# Mutational analysis of a nanobody against 6-carboxy-5,6,7,8-tetrahydropterin synthase

The target is 6-carboxy-5,6,7,8-tetrahydropterin synthase from Planctomycetota, with the sequence: MLVVVYQLSVKTSFSAAHALVLSGKREQVHGHDWHLTVLVEGAVLDEDGLLCDFHALESLVDRIVAPFRNADLNAAEAFSGRNPSAENVVEFIGRALVLELPAEIRLARISVTEAPGCVAHWIPDHADERIIP

The starting binder is a 114-residue nanobody (VHH): QVQLVESGGGLVQVGGSLRLSCVVSGSFFSLSRMGWYRQAPGKRREMVADITVSGNPTYAGSVKGRFTISRDNAKKTSYLQMNNVKPEDTGVYYCRLLHDRTYWGQGTQVTVSS

Co-folded model of the target and the binder:
Amino acid sequence: MLVVVYQLSVKTSFSAAHALVLSGKREQVHGHDWHLTVLVEGAVLDEDGLLCDFHALESLVDRIVAPFRNADLNAAEAFSGRNPSAENVVEFIGRALVLELPAEIRLARISVTEAPGCVAHWIPDHADERIIP
Amino acid sequence: QVQLVESGGGLVQVGGSLRLSCVVSGSFFSLSRMGWYRQAPGKRREMVADITVSGNPTYAGSVKGRFTISRDNAKKTSYLQMNNVKPEDTGVYYCRLLHDRTYWGQGTQVTVSS
Repeated sequence: MLVVVYQLSVKTSFSAAHALVLSGKREQVHGHDWHLTVLVEGAVLDEDGLLCDFHALESLVDRIVAPFRNADLNAAEAFSGRNPSAENVVEFIGRALVLELPAEIRLARISVTEAPGCVAHWIPDHADERIIP
Repeated sequence: QVQLVESGGGLVQVGGSLRLSCVVSGSFFSLSRMGWYRQAPGKRREMVADITVSGNPTYAGSVKGRFTISRDNAKKTSYLQMNNVKPEDTGVYYCRLLHDRTYWGQGTQVTVSS
């Protein structure tokens, strides 16, 4: 569990709009491209020397973000009662990945950029998986 | 609120078969990742089999081809079919549910005898 030998990343993007409520005021709805980086990790390669199939990983990520493509994130049930901030968006996608990634690998970090130079990261807590008496 | 109850453990002869069941009480079984772990005396609890929310299984190398994990969302039940068991399969088997956090069952003893 403490041994991590390899990390792989895949990148994708999706166009989506959002409006944040800041200090009680709702900003105007605006859209942009959200750039997502998914970093996975593991220790053991398969017989072809692969930690995982990049195409399979890309397909999984695409399925998870598909509801957000060309969507107003404020209308998405995922953000009912919460601002669809970069932090909330990246956490939602990350938690969905944790439930779907093959058990041989795990999510190390997920990152989203909503503006140039501004990146939100979510780092899952795997502590429950490490504590085995 | 969420309770996991394992059953089906017991004594089984080398080369035999056993089916473990984990019934989950609670509202989000179909949205959860399920797993089976085992712990032999003096060893750490180890993953035996895992199944994602979408039904994709993963197995420990030591059980591939012999064990099968499955799930039945209508019955809120995860299964571990253990075939061709070996002495090293002896241990306490725990059901694991992952959703917002990890939930564990109380465990069921499997003992493989010659």

Residues are numbered sequentially along each chain, not by an antibody scheme. The target site comprises the end of a helix (R95, V98, L99, E100), the following loop (L101 to E104) and a loop near the C-terminus (D128 to I131). All structures and outcomes here are computed predictions, and real binding may differ.

In the starting design, R33 of CDR1 hydrogen-bonds to the backbone of target V98, L99 and L101. In CDR2, V53 lies against target L99, T52 and S54 meet target E100, and D50 and T58 rest on target A103. In CDR3, L98 touches target L99, T102 meets target D128, and R96 forms a salt bridge with target E129.

1. The CDR2 variant T52D/S54G scores far below the starting design, which remains the current lead. Binder T52 rests against target E100 and S54 hydrogen-bonds to it, whereas the variant has no reliable placement on the target. Aspartate may repel the glutamate, and glycine removes a hydroxyl that bonds to it.

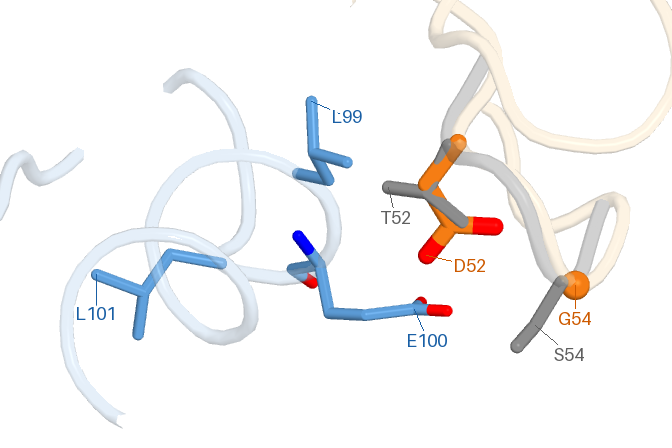
T52D/S54G overlaid on the earlier design's pose near target L99, E100 and L101, with old side chains in gray, new ones in orange and target residues in blue. These views use one predicted model apiece and draw its polar contacts as dashes; the text goes by what most predictions agree on, which may be fewer bonds.

2. T52K/V53Y/L98M is predicted to diminish binding greatly and is discarded. In the current lead, T52 contacts target E100, while V53 and L98 share target L99. The variant's contacts are uncertain. Although lysine could in principle pair with the glutamate, the larger side chains at 52 and 53 may crowd the helix end.

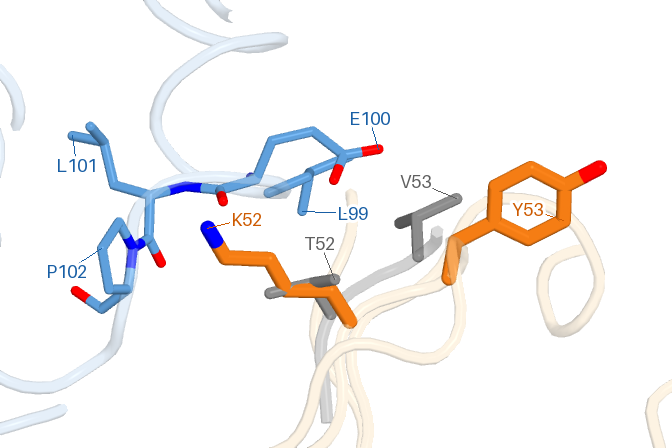
T52K/V53Y overlaid on the earlier pose, beside target L99, E100, L101 and P102.

3. With F28I/Y59D, predicted affinity rises, and this variant becomes the current lead. Neither position 28 in CDR1 nor 59 in CDR2 touches the target consistently, before or after losing its aromatic ring. Elsewhere, binder V53 gains contact with target E100, while T58 and T102 ease away from target E104 and D128, respectively. These shifts do not readily explain the gain, which may reflect an indirect effect on loop conformation.

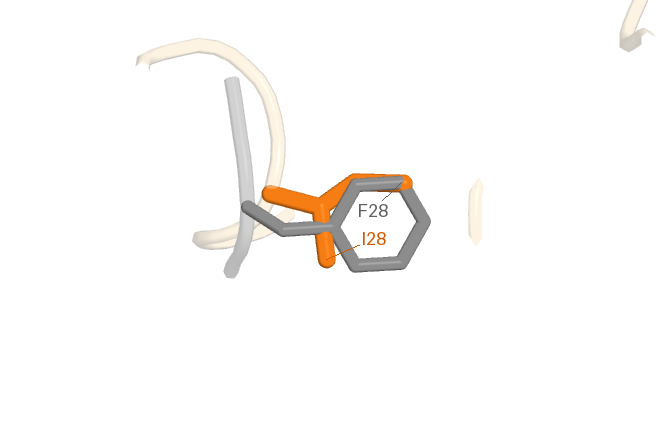
F28I, with no target residue near enough to be drawn.

4. Predicted affinity falls sharply with L31F/S54T, which is not kept. L31 in CDR1 only grazes target L99, and binder S54 hydrogen-bonds to target E100. No dependable pose emerges after mutation. Threonine retains a hydroxyl, but its extra methyl could misalign that group, or the phenylalanine could be too bulky for the edge of the site.

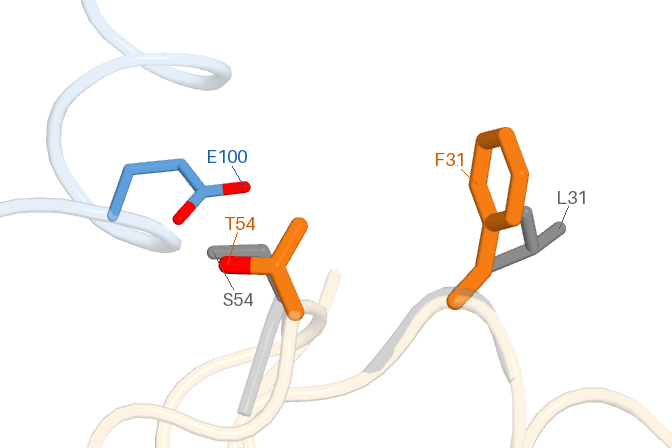
L31F/S54T superimposed on the earlier pose, with target E100.

5. V53T/S54T/L98N is predicted to be severely damaging, so the current lead stands. Binder V53 makes a main-chain hydrogen bond with target L99 and, together with binder L98, lies against that leucine, while S54 bonds to target E100. The variant cannot be placed reliably. Polar groups at 53 and 98 plausibly make poor partners for a leucine, although S54T may also contribute.

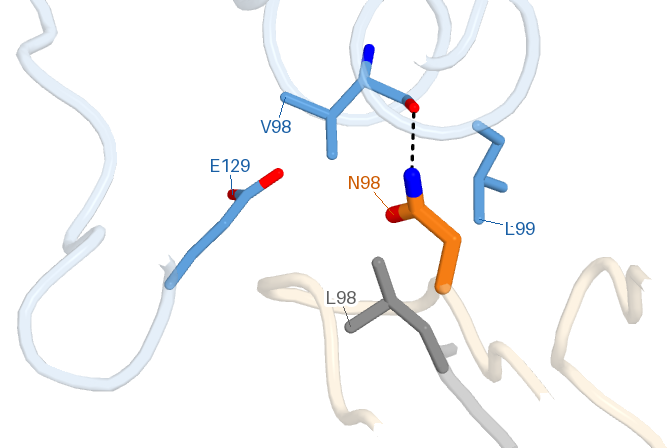
L98N beside target V98, L99 and E129.

6. S54T/T58K/T102N scores far below the current lead and is dropped. The original residues respectively bond to target E100, rest on target A103 and brush target D128, and no trustworthy arrangement replaces these contacts. The recurrence of S54T suggests that a hydroxyl alone may not suffice at 54, but this mutation is never tested by itself.

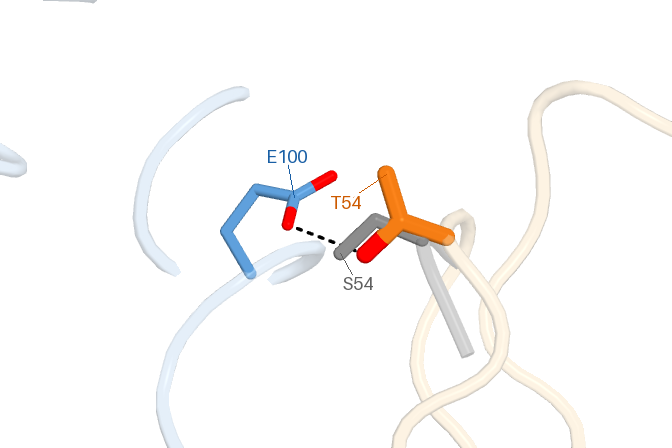
S54T next to target E100.

7. For L31F/S54Q/R101K, predicted affinity falls steeply, leaving the current lead unchanged. Binder L31 and R101 (CDR3) make only glancing contact with target L99 and D128, so the bond from S54 to target E100 is the main interaction at stake. The new pose is unresolved. Glutamine can form hydrogen bonds, but it may reach too far to replace serine.

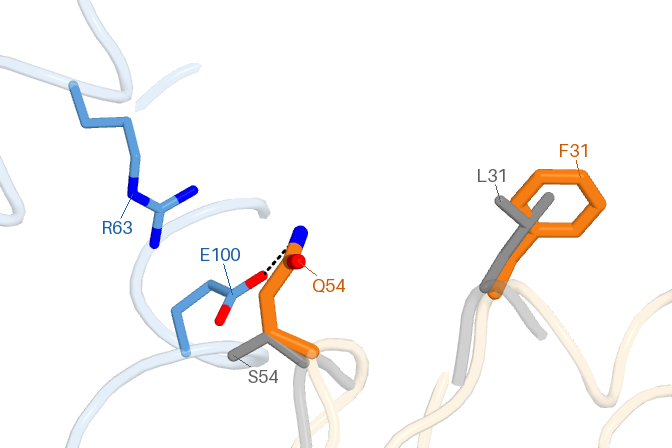
L31F/S54Q with target R63 and E100.

8. D50W/T52M/T58K is predicted to diminish binding markedly and is set aside. Binder D50 and T58 sit against target A103, and T52 against target E100. The variant finds no convincing position. All three mutations enlarge CDR2 side chains, which could prevent a close approach to the small alanine and its neighbors.

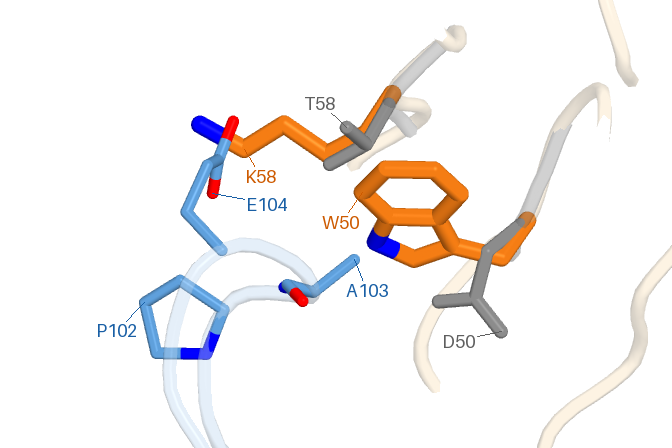
D50W/T58K laid over the earlier pose, near target P102, A103 and E104.

9. V53L/T58S/D100N is predicted to boost binding, and these mutations join F28I/Y59D in the current lead. Binder L53 keeps the main-chain bond and packing with target L99 but gives up valine's contact with target E100, to which the S54 backbone now bonds. S58 only skims target A103 and E104. In CDR3, where D100 grazes target R95, N100 hydrogen-bonds to it through its own backbone. Leucine may fit target L99 better, or the neutral amide may help CDR3 settle, but the contributions cannot be separated.

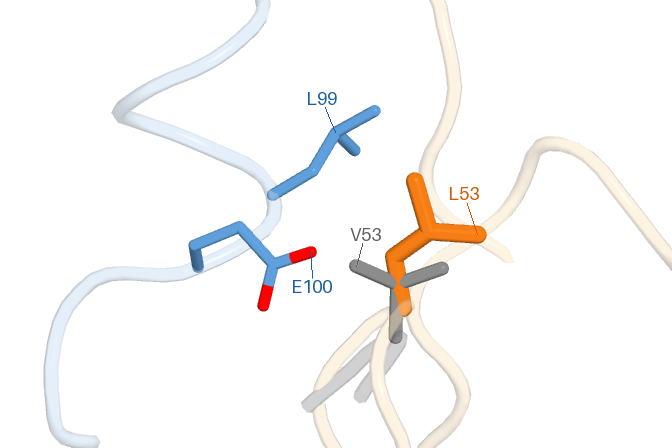
V53L beside target L99 and E100.

10. L53G/L98N/N100Y scores far below the current lead and is not retained. Binder L53 covers target L99, L98 lightly touches target V98 and L99, and N100 bonds to target R95. The variant's placement is doubtful. Glycine and asparagine remove nonpolar surface, and glycine may also loosen the backbone that bonds to target L99, while tyrosine could disturb CDR3.

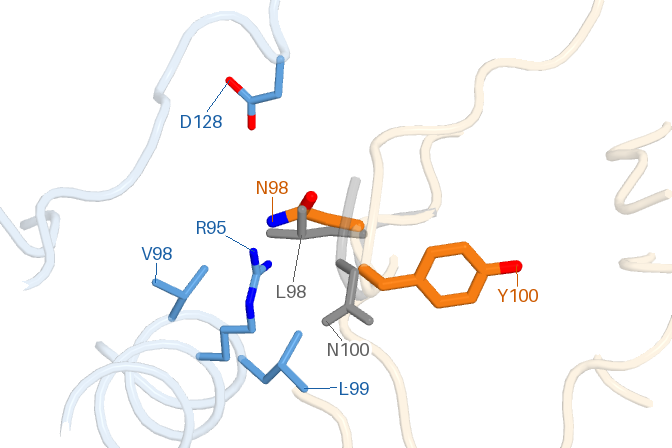
L98N/N100Y overlaid on the earlier pose, with target R95, V98, L99 and D128.

11. T52V/L53I/T102I is predicted to be highly damaging and is discarded. In the current lead, T52 both touches and hydrogen-bonds to target E100, L53 engages target L99, and T102 rests on target D128. No clear interface is predicted for the variant. Replacing the threonines removes hydroxyls beside two carboxylates, a plausible cost, and isoleucine at 53 may fit differently from leucine.

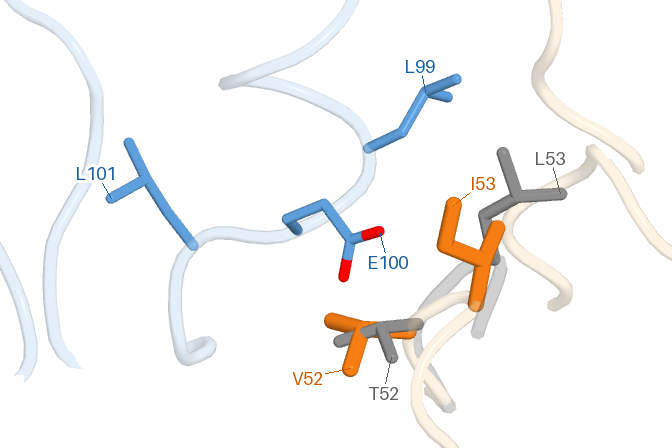
T52V/L53I near target L99, E100 and L101.

12. With D50N/S58K/T102L, predicted affinity falls a long way, and the current lead is kept. Binder D50 contacts target A103, S58 brushes the same loop, and T102 meets target D128. Their replacements cannot be located with confidence. Lysine at 58 again accompanies a loss despite the nearby target E104, suggesting that size matters more here than complementary charge.

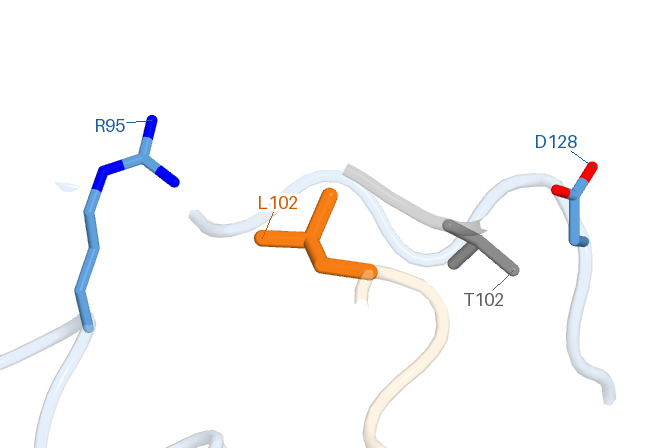
T102L with target R95 and D128.

13. R33H/L98W is predicted to diminish binding drastically and is not carried forward. Binder R33 lies along target L99 and bonds to the backbone of target V98 and L101, while binder L98 skims target V98 and L99. The variant lacks a reliable pose. Arginine suits the exposed carbonyls at a helix end, which histidine is probably too short to bridge, and tryptophan may add crowding.

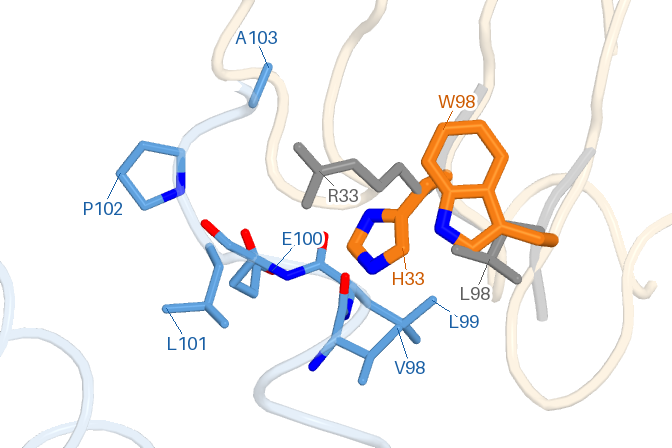
R33H/L98W superimposed on the earlier pose, along target V98 to A103.

14. R33F/S54I scores far below the current lead, which stays in place. The hydrogen bonds from binder R33 to the target backbone and from S54 to target E100 give way to an ill-defined interface. Neither new side chain can donate a hydrogen bond, so both sets of target acceptors probably lose a partner.

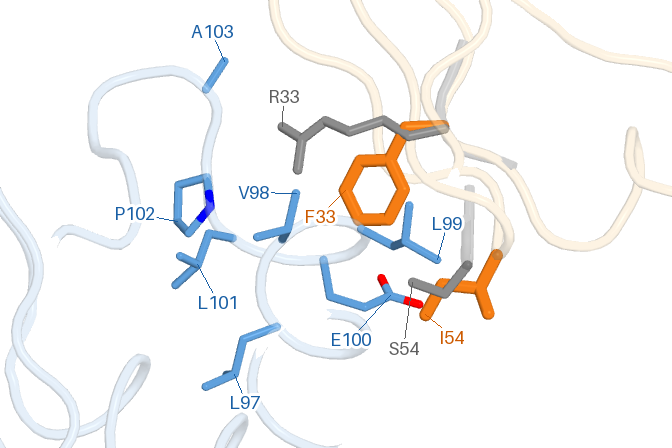
R33F/S54I laid over the earlier pose, along target L97 to A103.

15. L31Y/R33Y/S54F is predicted to be severely damaging and is also dropped. Aromatic rings replace binder L31, which grazes target L99, and the two residues that bond to the target backbone (R33) and target E100 (S54). No credible placement results. Tyrosine's single hydroxyl seems a poor substitute for arginine's several donors, and phenylalanine offers the glutamate none.

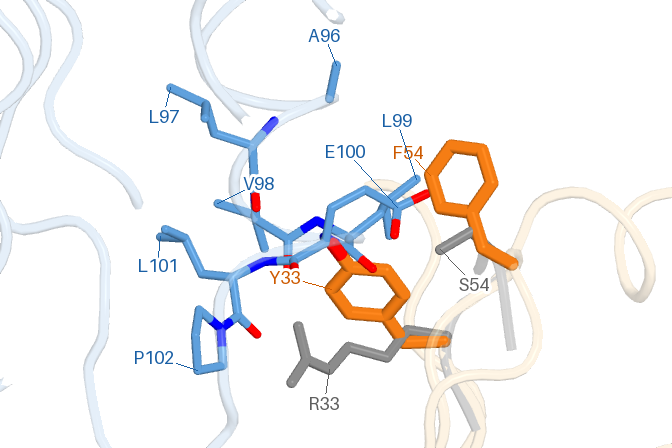
R33Y/S54F overlaid on the earlier pose, along target A96 to P102.

The best design overall is variant 9, which carries F28I/V53L/T58S/Y59D/D100N. It scores far above the starting design, although its interface is predicted with only moderate confidence.

Its sequence is: QVQLVESGGGLVQVGGSLRLSCVVSGSIFSLSRMGWYRQAPGKRREMVADITLSGNPSDAGSVKGRFTISRDNAKKTSYLQMNNVKPEDTGVYYCRLLHNRTYWGQGTQVTVSS

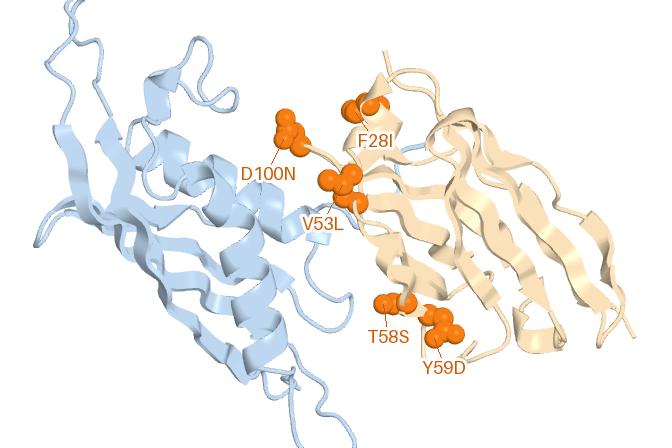
The final complex, with the target in pale blue, the binder in pale orange and the side chains that differ from the start as orange spheres.

The predictions favor a binder that grips the end of the target helix. Arginine at 33 bonds to the target backbone, small hydroxyl residues at 52 and 54 (threonine and serine) bond to target E100, and leucine at 53 meets target L99 through both packing and a main-chain bond. Around this core, compact residues at 50 and 58 face target A103, the N100 backbone bonds to target R95, and target D128 receives a salt bridge from binder R96 and contact from T102. The F28I/Y59D pair is also favored, without any steady contact of its own.

The predictions disfavor variants that replace binder R33, T52 or S54, put long or bulky side chains at 50 and 58, or strip nonpolar surface from 53 and 98. Because every variant combines mutations, these preferences for individual positions remain inferences.